Designing a nanobody against a tRNA deaminase

A phenylalanine on a helix, with an arginine and a lysine nearby, marked this site on tRNA(adenine(34)) deaminase, a target from ecological metagenomes. The binder was a 125-residue nanobody, numbered sequentially rather than by an antibody scheme. All structures and outcomes here came from prediction, and no affinity was measured.

Target sequence: MKSKRLDDCYLYTTFEPCPMCTSAVIWAKMKGIVFGANMNDETEQCPQRIKIRCFNIIKKGTPKLELYSNFMRKECKELLKLCR

Starting nanobody: QVQLVESGGGLVQAGGSLRLSCAASGRTDDIYAVGWFRQAPGKEREFVAAIDDLYDNTYYADSVKGRFTISRDNAKNTVYLQMNSLKPEDTAVYYCAAMDDVSYYTYLEGLYNYWGQGTQVTVSS

This is the structural model for those sequences.
């Protein structure tokens, strides 16, 4: 019952979600994910530590969720230069 | 990165069938969608069909809908284009292409990062 509130929620993130974050969205039964920069946009300052694309996890999960990329990708790529 | 190799092209009579194959190698887990495009002599390259790797959604140009079927064999990293009821107007070089980014606009060739060399399909009248 408490988890039903997230059914209409989207995760917005600057960087393609890692497997941990992607799995959390699936378990929370969220409606979808919107991200800006994809895994191939990683930088030395903000590397992808687990090189598994989020759609490869999502396709094996239930329920189905919506997936959108390239949301303000140019701006999101610039933010990847600021990671620690 | 990703390499794509088309096969299965050739000469066929109108009304006949061909199956094109697109074998992918390299970093194939980066592929979100595979599409087929074609270019007849003197014409712009046009979208034919695509399939995504998320939920196997398929997309077809109106000119081929009902005659062509796109499918994928994940075990072989291969996408197929079954072309039935071929017409002389289907004569073209057919290109396999892949995109590594998520998009539902699979008909936009500018979104495809990897391209094969093309295979000739010739449909005689």
């Amino acid at each position: 019952m408490k988890s039903k509130r997230l059914d209409d929620c989207y995760l917005y993130t600057t960087f393609e979600p890692c497997p941990m974050c992607t799995s959390a969205v699936i378990w929370a039964k969220m409606k979808g994910i919107v991200f800006g920069a994809n895994m191939n946009d990683e930088t030395e300052q903000c590397p992808q530590r687990i090189k598994i694309r989020c759609f490869n996890i999502i396709k094996k999960g239930t329920p189905k969720l919506e997936l959108y990329s390239n949301f303000m990708r140019k701006e999101c790529k610039e933010l990847l230069k600021l990671c620690r | 990165q990703v390499q794509l190799v088309e096969s299965g092209g050739g000469l066929v009579q109108a009304g006949g069938s061909l199956r094109l194959s697109c074998a992918a190698s390299g970093r194939t887990d980066d592929i979100y969608a595979v599409g087929w495009f074609r270019q007849a002599p003197g014409k712009e390259r046009e979208f034919v069909a695509a399939i995504d790797d998320l939920y196997d959604n398929t997309y077809y140009a109106d000119s081929v809908k009902g005659r062509f079927t796109i499918s994928r064999d994940n075990a072989k990293n291969t996408v197929y284009l079954q072309m039935n009821s071929l017409k002389p107007e289907d004569t073209a070089v057919y290109y396999c292409a892949a995109m590594d980014d998520v998009s539902y606009y699979t008909y936009l060739e500018g979104l495809y990062n990897y391209w094969g060399q093309g295979t000739q399909v010739t449909v005689s009248s």

In the starting model, the nanobody's Y32 and L54 rested on that phenylalanine, target F55. Nanobody D30, D53 and D101 formed salt bridges with target R53, K59 and R73, respectively. Each candidate was made by mutating the baseline, the best nanobody so far, and was compared with it.

The first candidate changed Y to F at position 32 in CDR1 and L to G at position 54 in CDR2. It ranked far lower than the baseline. Both original residues had touched target F55, and L54 had also reached I58 and K59. Glycine has no side chain to cover this helix face, a plausible cost, but no reliable complex emerged to show it.

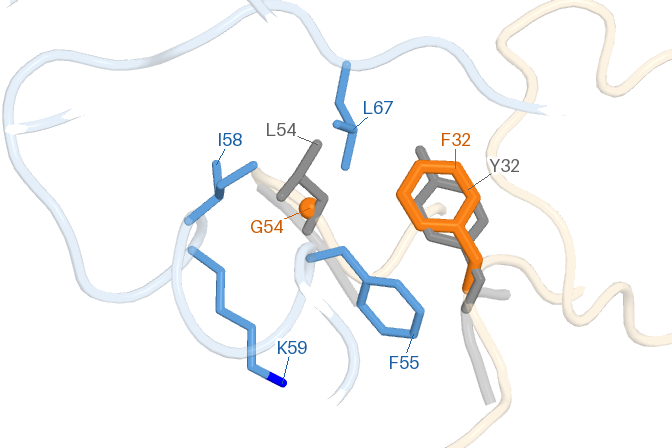
Y to F at position 32 and L to G at position 54 near target F55, I58 and K59, with old side chains gray, new ones orange and target residues blue. These views use one predicted model apiece and draw its polar contacts as dashes; only those that persist from model to model count as bonds in the text.

The second candidate, D to M at position 30 and V to M at position 34, both in CDR1, scored below the baseline. Neutral methionine could not reproduce the salt bridge from D30 to target R53, while V34 had lacked any steady contact. The binding mode became uncertain, leaving charge loss as only a possible cause.

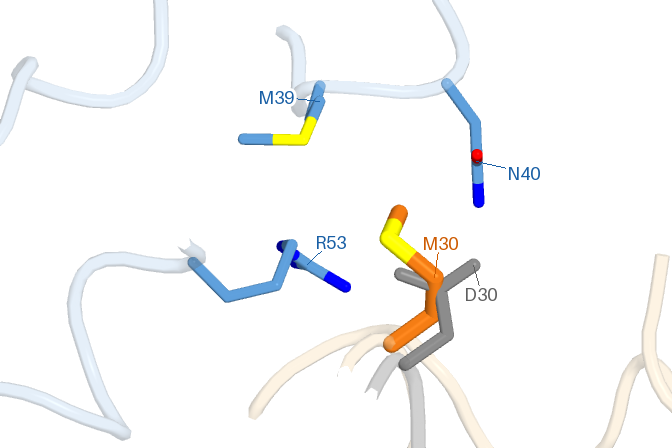
D to M at position 30, with target M39, N40 and R53.

Next came D to A at position 29, together with D to G at position 101 and Y to F at position 104 in CDR3. This combination ranked worse and could not be placed confidently. D29 had made a backbone hydrogen bond to target N56, and Y104 had lain against Y68. Glycine removed the carboxylate that had bonded to target S69, N70 and R73, perhaps the largest loss.

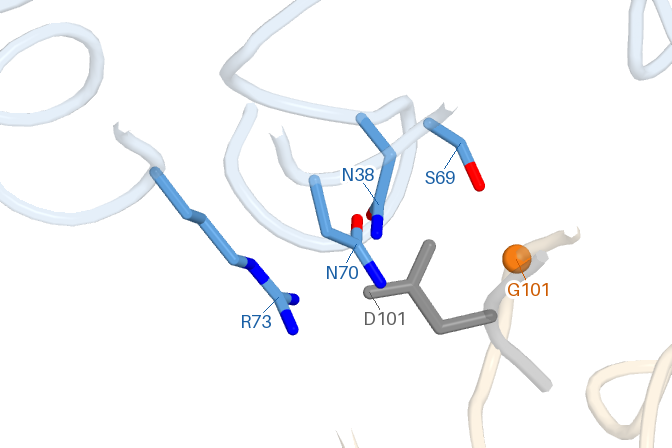
D to G at position 101, with target S69, N70 and R73.

Changing I to Y at position 31 and D to Y at position 100 was predicted to strengthen binding, and this became the baseline. Residue 31 only grazed target F55 before and after. Y100 kept the aspartate's hydrogen bonds to target N40 and R53, added one to the N40 backbone, and packed against N38, N40 and R53. Tyrosine offers both a broad ring and a hydroxyl, which probably suited this polar surface. Elsewhere, nanobody V102 reached target F55, while D30 lost its salt bridge and D101 its bonds to target S69 and N70.

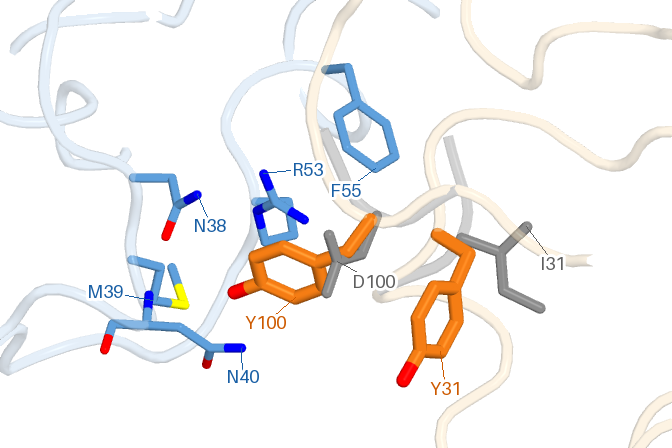
I to Y at position 31 and D to Y at position 100, with target N38, N40, R53 and F55.

A candidate with Y to W at position 55 and D to N at position 101 ranked far lower. Nanobody Y55 had leaned on target K64 and hydrogen-bonded to the L65 backbone, while D101 had engaged N38 and R73. Tryptophan is bulkier and lacks the hydroxyl, and asparagine cannot form a salt bridge. With no dependable structure, either could have been responsible.

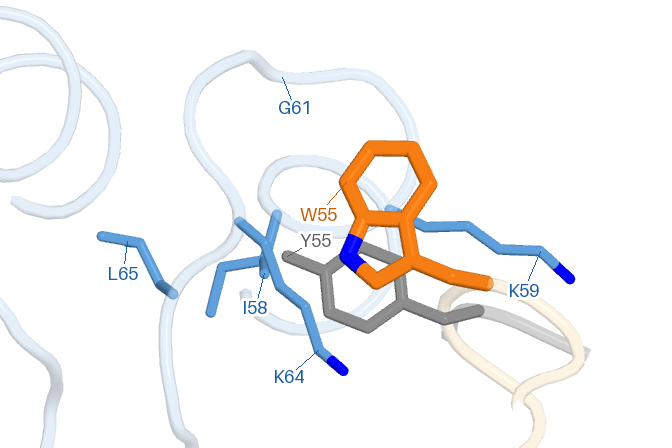
Y to W at position 55, with target K59, K64 and L65.

The mutations Y to V at position 31, Y to V at position 55 and Y to F at position 100 together scored far below the baseline, with an unresolved binding mode. Y31 had contributed little contact. Valine was probably too short to reach target K64 and L65, and phenylalanine lacked a hydroxyl for the polar surface around N40.

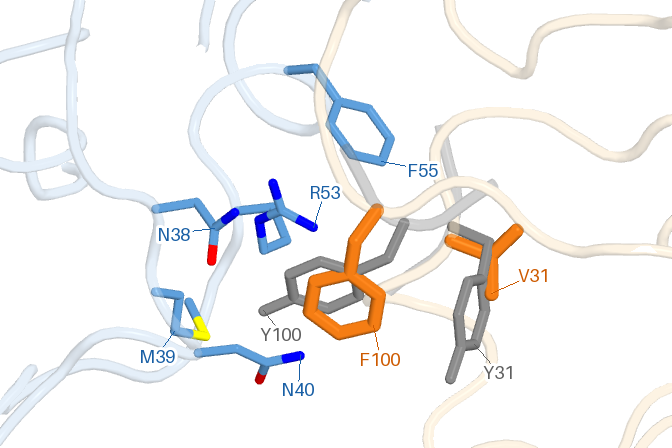
Y to V at position 31 and Y to F at position 100, with target N38, N40, R53 and F55.

Pairing Y to F at position 32 with G to E at position 110 in CDR3 ranked higher, and both were carried forward. The ring at 32 still lay against target F55, and residue 110 had no steady contact in either form, so the contacts did not explain the gain. The tolerance of F32 did suggest that losing L54 had hurt the first candidate.

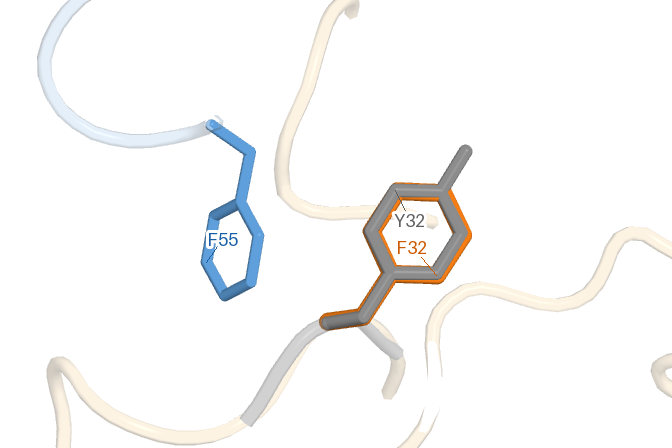
Y to F at position 32, with target F55.

Another candidate combined D to M at position 30, V to M at position 34 and Y to R at position 105. It scored above the baseline and replaced it. M30 kept a backbone hydrogen bond to target R53 and added packing against it, as a flexible nonpolar chain can along an arginine. Residues 34 and 105 made no steady contact. The same methionines had fared worse earlier, when D30 still had a salt bridge to lose, although R105 and the other intervening mutations could also explain the reversal.

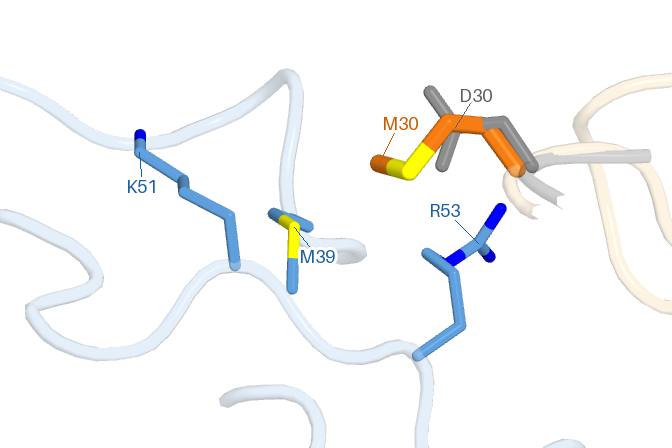
D to M at position 30, with target M39, K51 and R53.

Y to D at position 31 with Y to R at position 100 was predicted to weaken binding greatly. No convincing complex was obtained. Y31 had only brushed target F55, but arginine at 100 replaced a well-packed ring and may have been repelled by target R53.

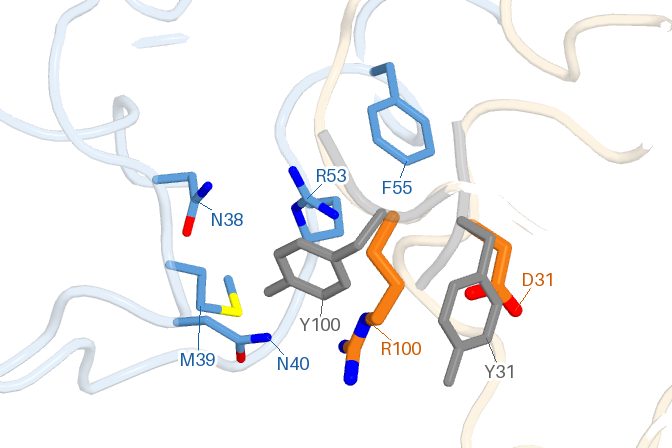
Y to D at position 31 and Y to R at position 100, laid onto the baseline's pose near target N40, R53 and F55.

With D to E at position 29 and T to P at position 106, the nanobody ranked about level with the baseline, which was retained. D29 had only skimmed the target, whereas E29 made a backbone hydrogen bond to N56. Residue 106 had no steady contact either way, and nanobody L54 gained packing on target L67. Extra contacts thus brought no clear benefit.

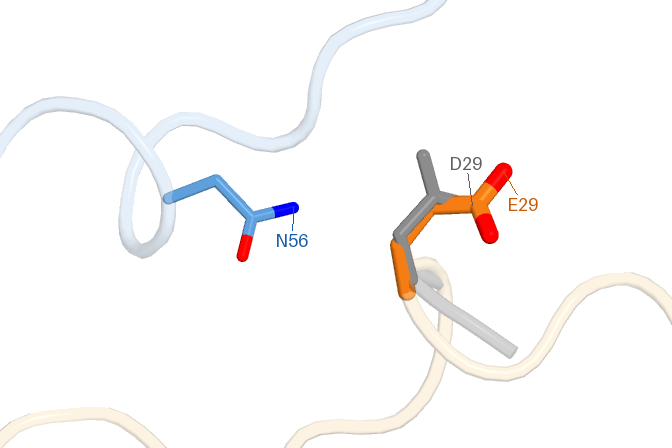
D to E at position 29, with target N56.

D to E at position 29 then appeared with Y to A at position 55, and the pair ranked far worse. E29 again bonded to target N56, but alanine lost the tyrosine's hold on K64 and L65. Because E29 had just been tolerated, removing the tyrosine was the likely cause.

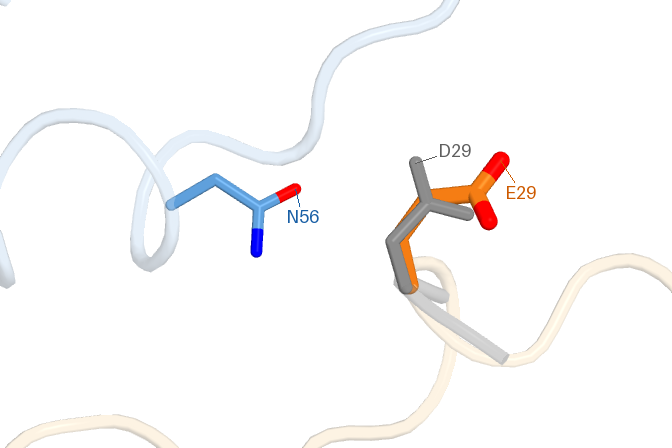
D to E at position 29, with target N56.

A candidate carrying D to T at position 29 and Y to R at position 100 scored far below the baseline. T29 made the backbone bond to target N56. R100 still contacted N40 and the target's R53 through hydrogen bonds, but lost the packing on N38 and R53 and the bond to the N40 backbone. It also brought a positive charge close to R53, which probably added repulsion. Nanobody D101 traded its hydrogen bond to target N38 for packing.

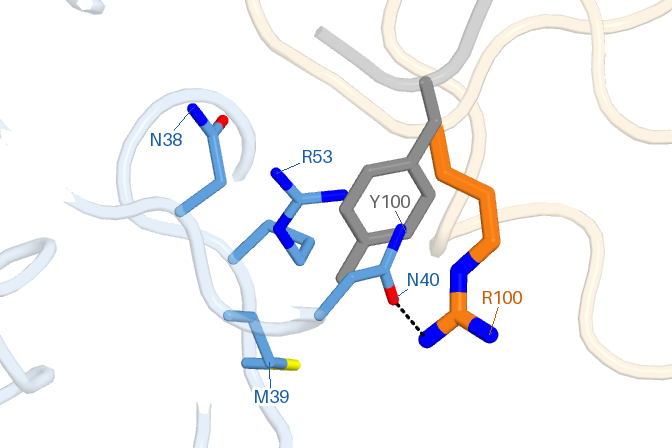
Y to R at position 100, with target N38, N40 and R53.

Y to R at position 31 and V to W at position 102 together ranked far lower, without a trustworthy pose. Y31 had been peripheral, whereas V102 had nestled among target F35, F55, L67 and S69, with a backbone hydrogen bond to S69. Tryptophan may have been too large for that space.

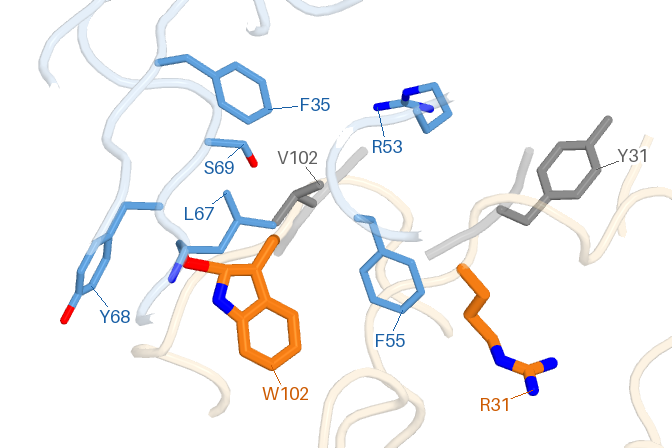
Y to R at position 31 and V to W at position 102, with target F35, F55, L67 and S69.

The combination of Y to I at position 31, Y to R at position 55 and Y to D at position 100 was predicted to weaken binding sharply. I31 still grazed target F55, and R55 preserved the contacts with K64 and L65, though it set a positive residue beside a lysine. D100 lost the ring's packing and the bond to the N40 backbone. Since positions 31 and 100 had reverted, undoing the earlier gain probably contributed.

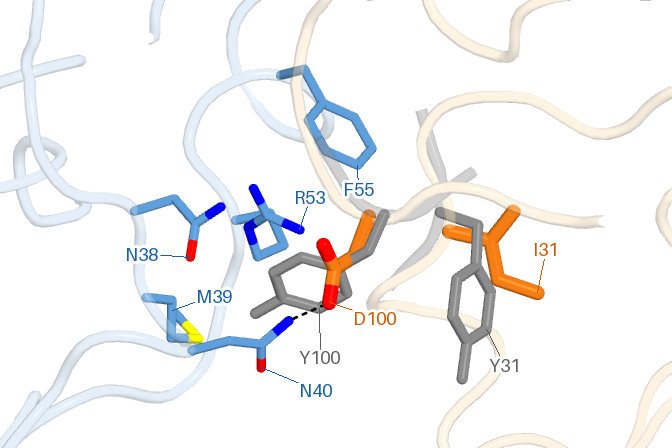
Y to I at position 31 and Y to D at position 100, with target N38, N40, R53 and F55.

M to L at position 30 with Y to D at position 55 ranked far worse. Leucine kept methionine's contacts with target R53, and nanobody R27 gained a bond to the target's K51 backbone. D55, however, scarcely reached K64 and lost the bond to L65. A complementary charge apparently could not replace tyrosine's reach.

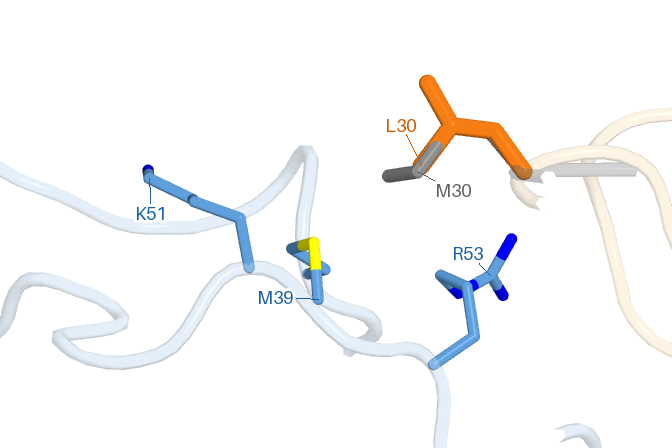
M to L at position 30, with target M39, K51 and R53.

Changing L to I at position 54 and D to T at position 101 gave a candidate that scored far below the baseline and could not be docked reliably. Isoleucine branches closer to the backbone and may have fitted target F55, I58 and K59 less well. Threonine could not supply the salt bridge to R73.

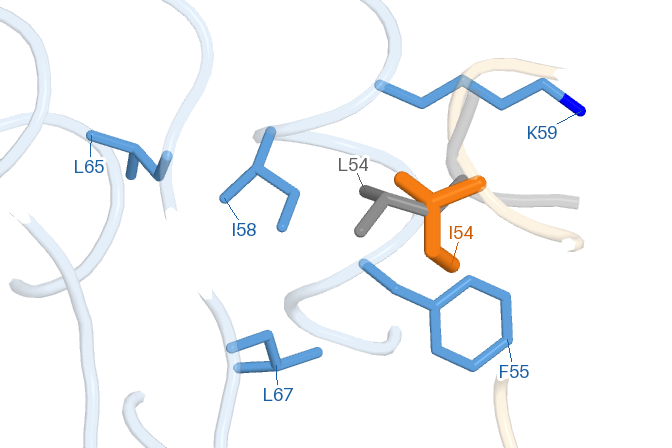
L to I at position 54, with target F55, I58 and K59.

The best design was therefore the eighth candidate, carrying M30, Y31, F32, M34, Y100, R105 and E110. It ranked far higher than the starting nanobody and had a confidently predicted interface.

Final nanobody: QVQLVESGGGLVQAGGSLRLSCAASGRTDMYFAMGWFRQAPGKEREFVAAIDDLYDNTYYADSVKGRFTISRDNAKNTVYLQMNSLKPEDTAVYYCAAMYDVSYRTYLEELYNYWGQGTQVTVSS

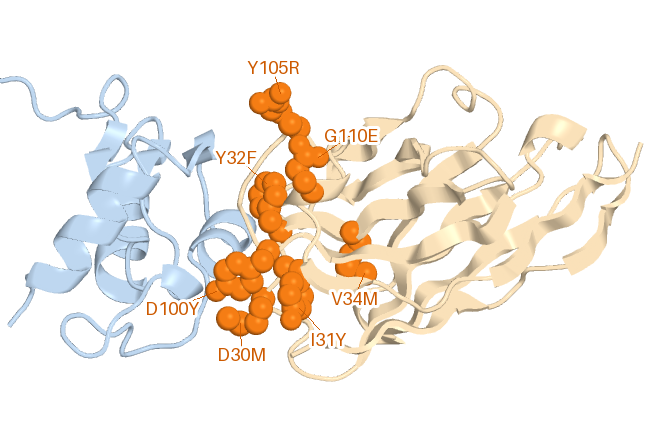
The whole final complex, with the target pale blue, the nanobody pale orange and side chains that differ from the start as orange spheres.

The predictions favored nonpolar cover around target F55, supplied by an aromatic ring at nanobody position 32, leucine at 54 and a compact valine at 102. They favored tyrosine at 100 against target N38, N40 and R53, and tyrosine at 55 against K64 and L65. Aspartates at 53 and 101 paired with target K59 and R73, methionine at 30 lay along R53, and tyrosine at 104 met Y68, although the aspartate at 53 was never varied.

The predictions argued against arginine at 100, replacing the tyrosine at 55 or leucine at 54, removing the charge at 101, and putting tryptophan at 102. Every candidate changed several residues at once, so these preferences remained inferences.